Side-chain swaps in a nanobody directed at a Lactobacillus PadR family transcriptional regulator

Target sequence: MAIQIQTRLLEGTVLAFINQEDLYGYALTQQVQAVFNISESTIYPVLRRLKKEKYLVTYDEPFQGRNRRYYKITKAGKVELQIINAEWNEFKTKVDQVYRKKVNY

Starting nanobody sequence: EVQLVESGGGLVKPGGSLRLSCAASGFTFSDHLMAWFRQAPGKEREFVSAITVSGYGVYADSVKGRFTISRDNAKNSLYLQMNSLRAEDTAVYYCAAKLKKRKSAFDPDANVWGQGTLVTVSS

The site on the PadR regulator was mostly helical. In the starting model, nanobody L33 (CDR1) lay against target I83, and framework F47 against V79. In CDR2, S54 met target E90, Y56 met A86 and N89, and V58 met Q82 and I83. In CDR3, R102 reached target E11 and R49, K103 and S104 met the target's loop residue Y55, and F106 covered K75, A76 and V79. Numbering is sequential along each chain and follows no antibody scheme.

All structures and binding outcomes here were computed, and none was measured. Each variant was made from and compared with the best design so far, called the parent sequence.

Predicted binding held with S104Y in CDR3, and the parent sequence was kept. The serine had rested against target Y55. The tyrosine could not be placed reliably, so the contacts did not explain its tolerance.

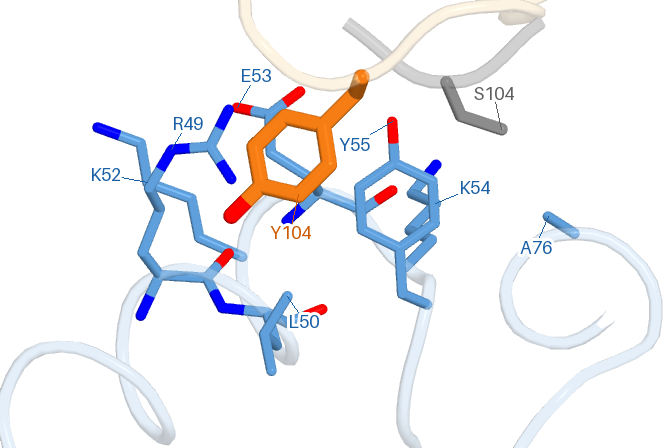
S104Y overlaid on the earlier pose near target E53, Y55 and A76, with the old side chain gray, the new one orange and target residues blue. Each close-up shows one of several predicted models, with close polar atoms joined by dashes; the text counts only contacts that most of the models share.

With T52R in CDR2, the nanobody was predicted to bind more loosely. The threonine had only grazed target A86 and E87. The variant's pose was uncertain, but arginine may have been too long for this spot despite the acidic residues nearby.

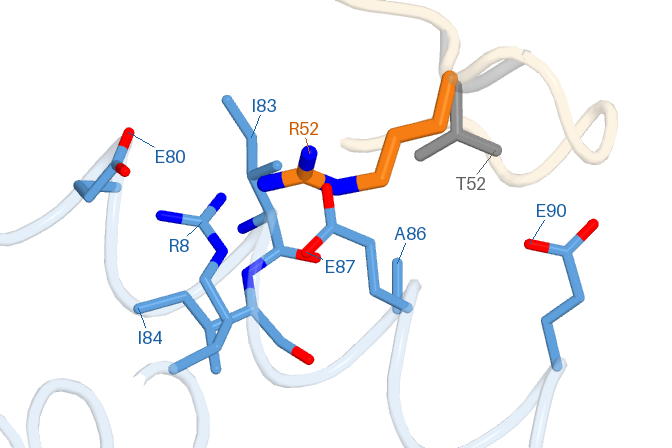
T52R overlaid on the earlier pose near target A86, E87 and E90.

The computed effect of R102P with K103V was unfavorable. Nanobody R102 had formed a salt bridge with target E11 and a backbone hydrogen bond to R49, and K103 a backbone hydrogen bond to Y55. Proline may have distorted the loop, although no dependable pose emerged and the swaps were not separated.

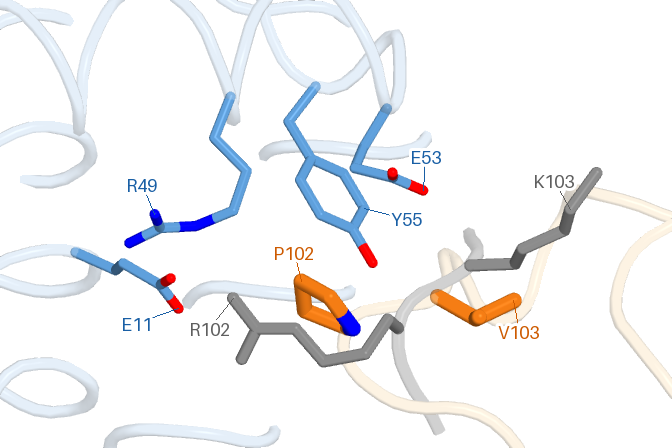
R102P and K103V beside target E11, R49, E53 and Y55.

For Y56I with V58N, the predicted outcome was a loss of affinity. The tyrosine had lain on target A86 and N89, and the valine on Q82 and I83. The new contacts were unresolved, but a polar amide would plausibly suit I83 less well than valine did.

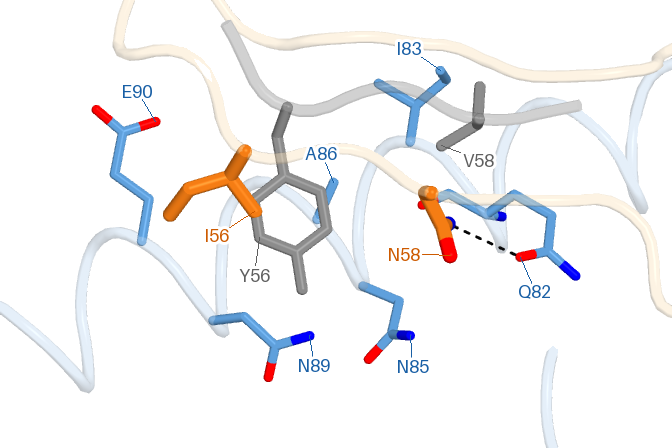
Y56I and V58N beside target Q82, I83, A86 and N89.

The variant carrying T52K and S54N was expected to bind less avidly than the parent sequence. Both swaps enlarged small side chains facing the target helix at A86, E87 and E90. Crowding was a possible cause, with no reliable structure to confirm it.

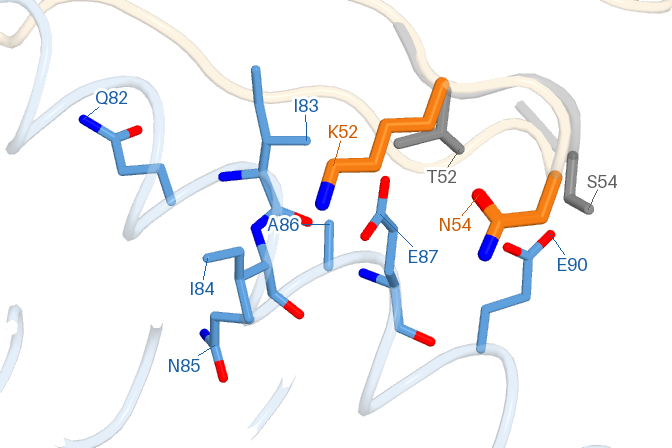
T52K and S54N overlaid on the earlier pose near target A86, E87 and E90.

R102Y with K103N left predicted binding essentially unchanged and was not carried forward. The tyrosine gave up the salt bridge with target E11 and leaned on R8, while the asparagine kept the backbone bond to Y55. The pose shifted, so that nanobody T52 hydrogen-bonded to target E90 and Y56 touched it, while S54, V58 and S104 lost contact with target E90, I83 and Y55, respectively. These gains and losses may have cancelled.

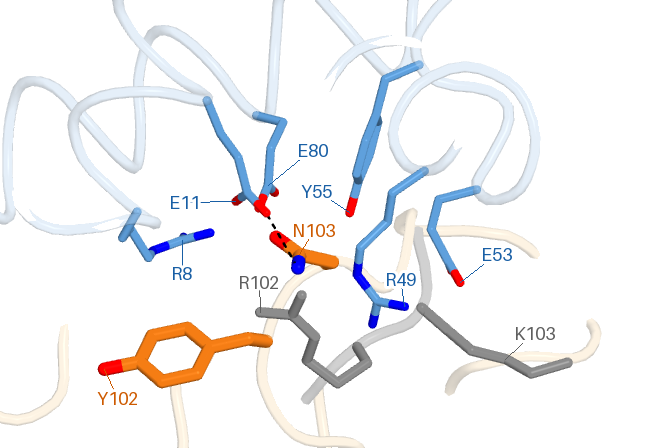
R102Y and K103N beside target R8, E11, R49 and Y55.

Modelled binding held with Y56V and R102A, and the parent sequence stayed. The swaps removed the ring lying on target A86 and N89 and the charge paired with E11. Neither seemed indispensable, although the uncertain pose left open whether one swap offset the other.

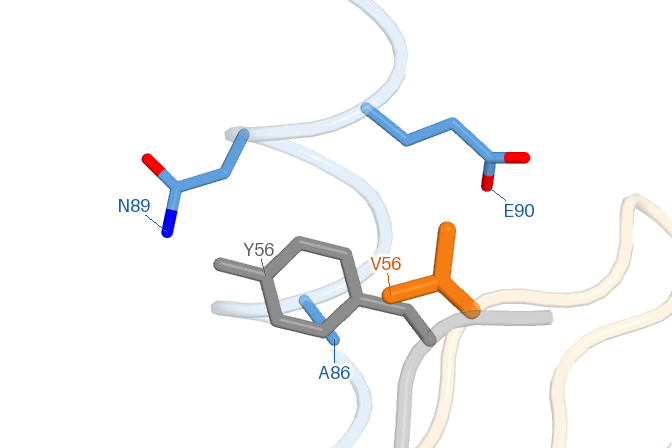
Y56V beside target A86, N89 and E90.

With V58L and R102N, the nanobody was predicted to bind more loosely, and its placement was unclear. Other variants had lost R102 without net cost, so suspicion fell on a poorer fit of leucine against target Q82 and I83, though the asparagine could have contributed.

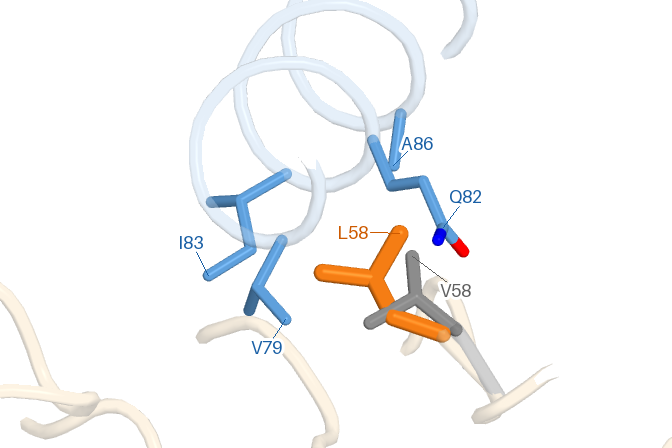
V58L overlaid on the earlier pose near target V79, Q82 and I83.

Y59F with F106Y had an unfavorable computed effect. Nanobody Y59 had only brushed target Q82, whereas F106 had covered K75, A76 and V79. An added hydroxyl might suit that largely nonpolar surface poorly, but the paired swaps and doubtful pose prevented a firm attribution.

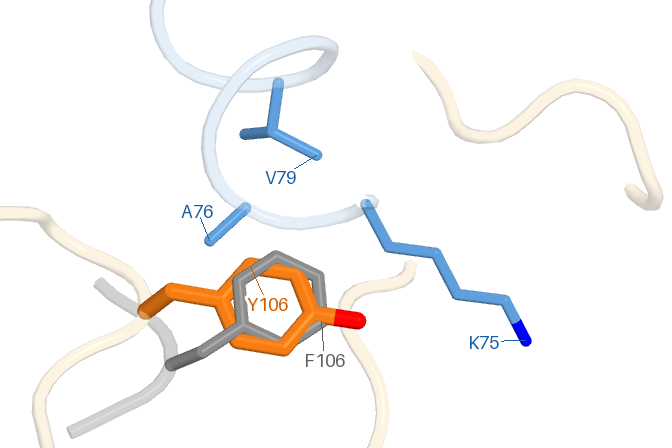
F106Y beside target K75, A76 and V79.

For S54L with R102Y, the prediction was no change in affinity, and neither was retained. The serine had touched target E90, and the arginine E11 and R49. No trustworthy new contacts were available to explain the result.

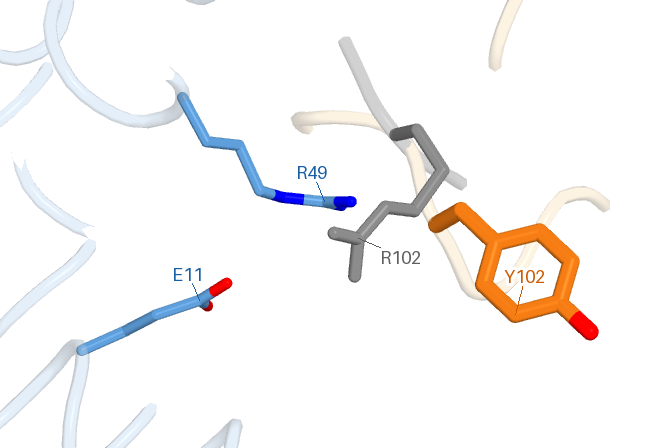
R102Y beside target E11 and R49.

The variant carrying T52F and Y56R was expected to bind less avidly than the parent sequence. The original residues had faced target A86, E87 and N89, and their replacements could not be located with confidence. As with arginine and lysine, a larger residue at nanobody position 52 accompanied a loss, suggesting limited room.

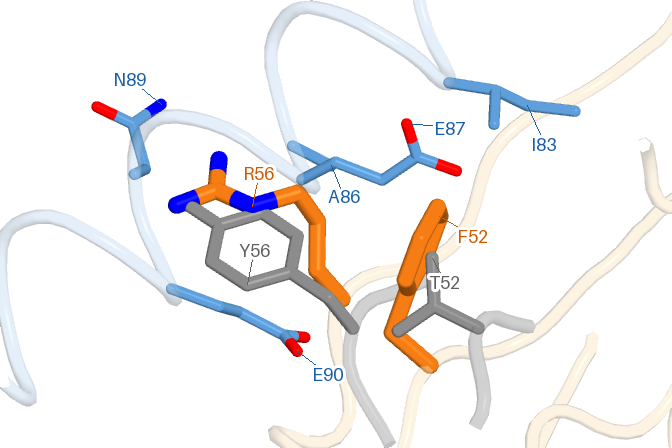
T52F and Y56R beside target A86, E87, N89 and E90.

Y56S greatly strengthened predicted binding, and this variant became the parent sequence. Where tyrosine had lain on target A86 and N89, serine hydrogen-bonded to E90, as did nanobody T52. Removing the ring probably let these short hydroxyl side chains reach the carboxylate together. That apparently outweighed the loss of contact between nanobody F106 and target K75, and the approach of nanobody D107 to the similarly charged target E53.

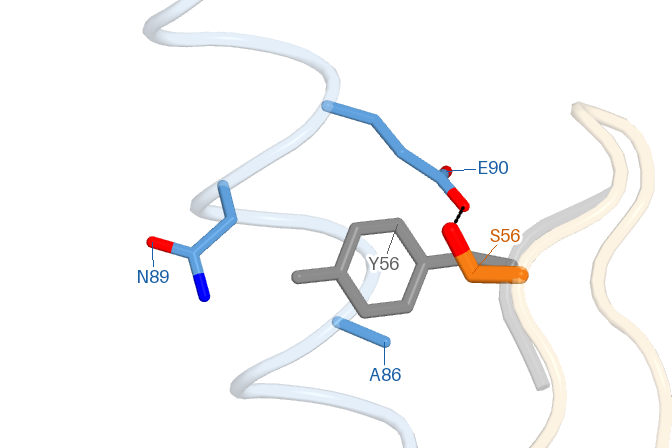
Y56S beside target A86, N89 and E90.

Predicted binding worsened sharply with V58Y. Valine had fitted against target Q82 and I83, and the variant had no well-defined pose. The aromatic ring was probably too large to lie against the helix there.

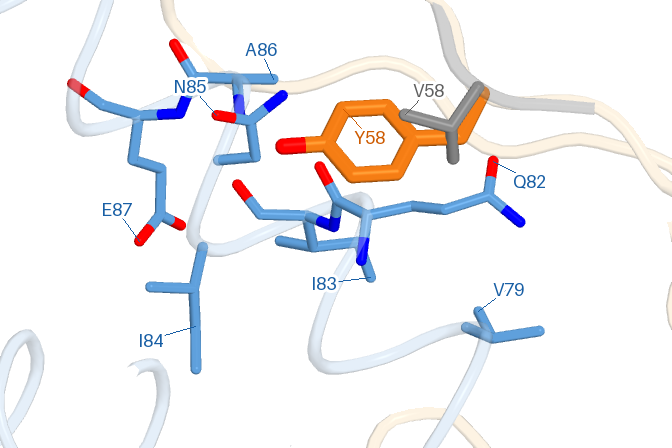
V58Y overlaid on the earlier pose near target Q82, I83 and A86.

With V58T, the nanobody was predicted to bind far more loosely, again without a reliable pose. Threonine nearly matches valine in shape but replaces a methyl with a hydroxyl. The contact with target Q82 and I83 therefore seemed to require nonpolar character as well as modest size.

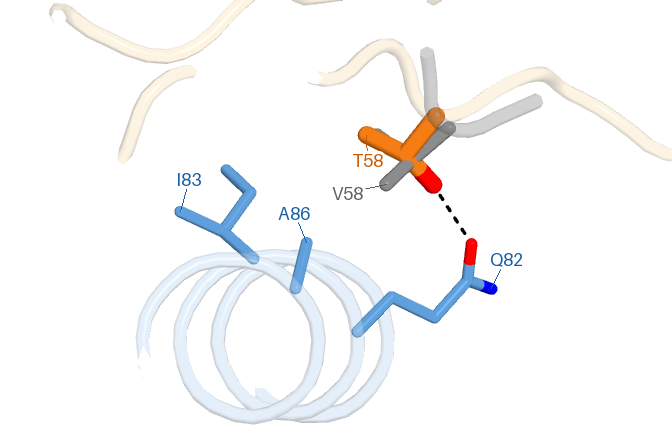
V58T beside target Q82, I83 and A86.

The computed effect of S54G with F106M was favorable, and both entered the parent sequence. Glycine kept only a faint contact with target E90, while nanobody S56 added a backbone hydrogen bond to that residue. Methionine lay on target A76 and V79, as phenylalanine had. A more pliable CDR2 or a more adaptable side chain at 106 could have accounted for the gain, but neither swap was tested alone.

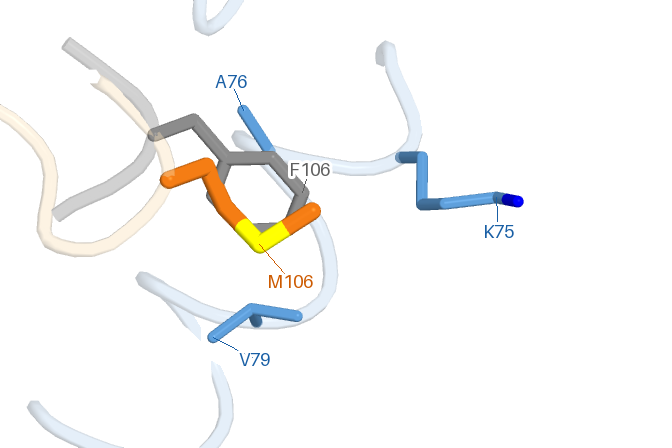
F106M beside target K75, A76 and V79.

For G55R with A105I, the predicted outcome was a gain of affinity, and both were carried forward. Nanobody R55, like the glycine, only skimmed target E90, and I105 lightly touched target V79 as well as the I83 that alanine had brushed. Elsewhere, nanobody K103 gained a salt bridge with target E53. That bridge, the positive charge near E90 or the added nonpolar surface may have helped, and the swaps could not be credited separately.

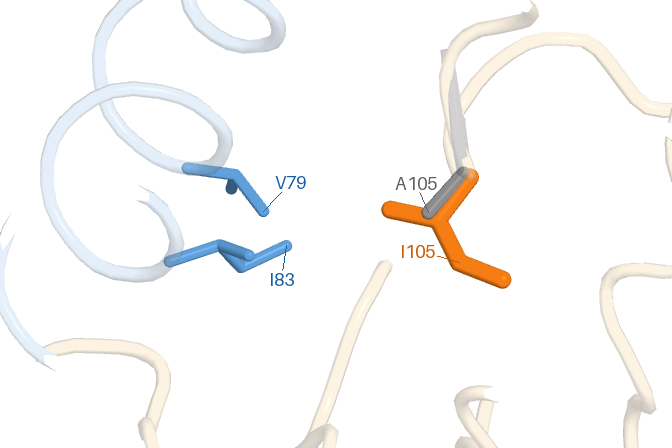
A105I beside target V79 and I83.

S104M greatly weakened predicted binding. Serine had both rested on target Y55 and made a backbone hydrogen bond to it, whereas methionine touched Y55 and E80 without that bond. Nanobody K103 also lost its bridge to target E53, and M106 its contact with K75, suggesting a displaced loop. Tyrosine had been tolerated here in the starting design, so the cost may have depended on the surrounding sequence or on side-chain shape.

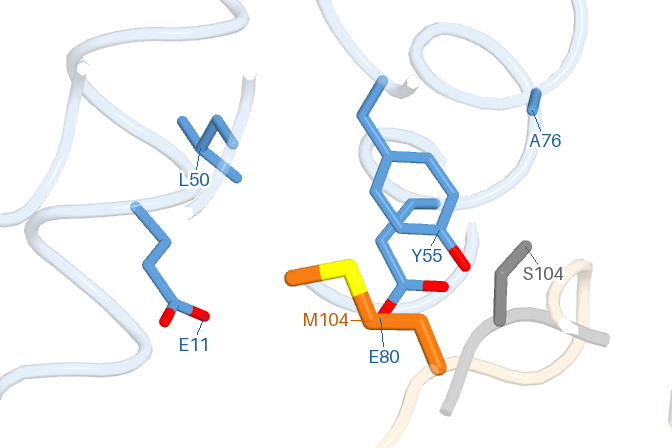
S104M beside target Y55, A76 and E80.

The best design overall carried S54G, G55R, Y56S, A105I and F106M. Its interface was modelled with confidence, and it was predicted to bind far better than the start.

Final nanobody sequence: EVQLVESGGGLVKPGGSLRLSCAASGFTFSDHLMAWFRQAPGKEREFVSAITVGRSGVYADSVKGRFTISRDNAKNSLYLQMNSLRAEDTAVYYCAAKLKKRKSIMDPDANVWGQGTLVTVSS

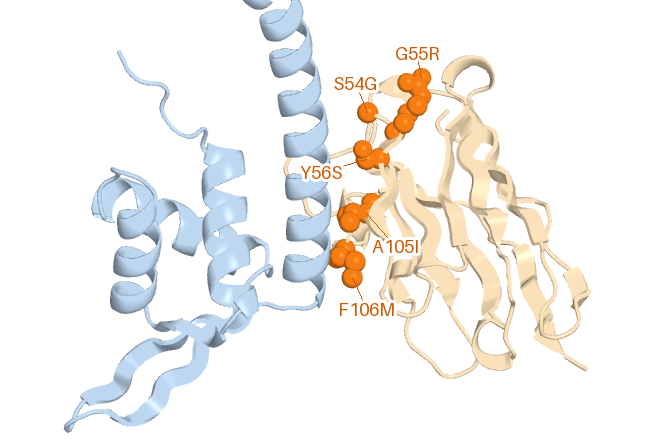
The final complex, with the target pale blue, the nanobody pale orange and side chains that differ from the start as orange spheres.

Against this target, the predictions favored a nonpolar center flanked by polar contacts. In the center, nanobody L33, F47, V58 and M106 covered the target helix at K75, A76, V79, Q82 and I83, with compact, nonpolar valine preferred at 58. On one flank, the short hydroxyl side chains of nanobody T52 and S56 hydrogen-bonded to target E90. On the other, positively charged K103 paired with target E53, while R102 and S104 made backbone bonds to target R49 and Y55, although the arginine side chain appeared replaceable. Nanobody G54 with M106, and R55 with I105, were supported only as pairs. The predictions argued against tyrosine at nanobody position 56, bulky residues at 52, larger or polar residues at 58 and methionine at 104, and, less certainly because they came with other swaps, against proline at 102 and tyrosine at 106.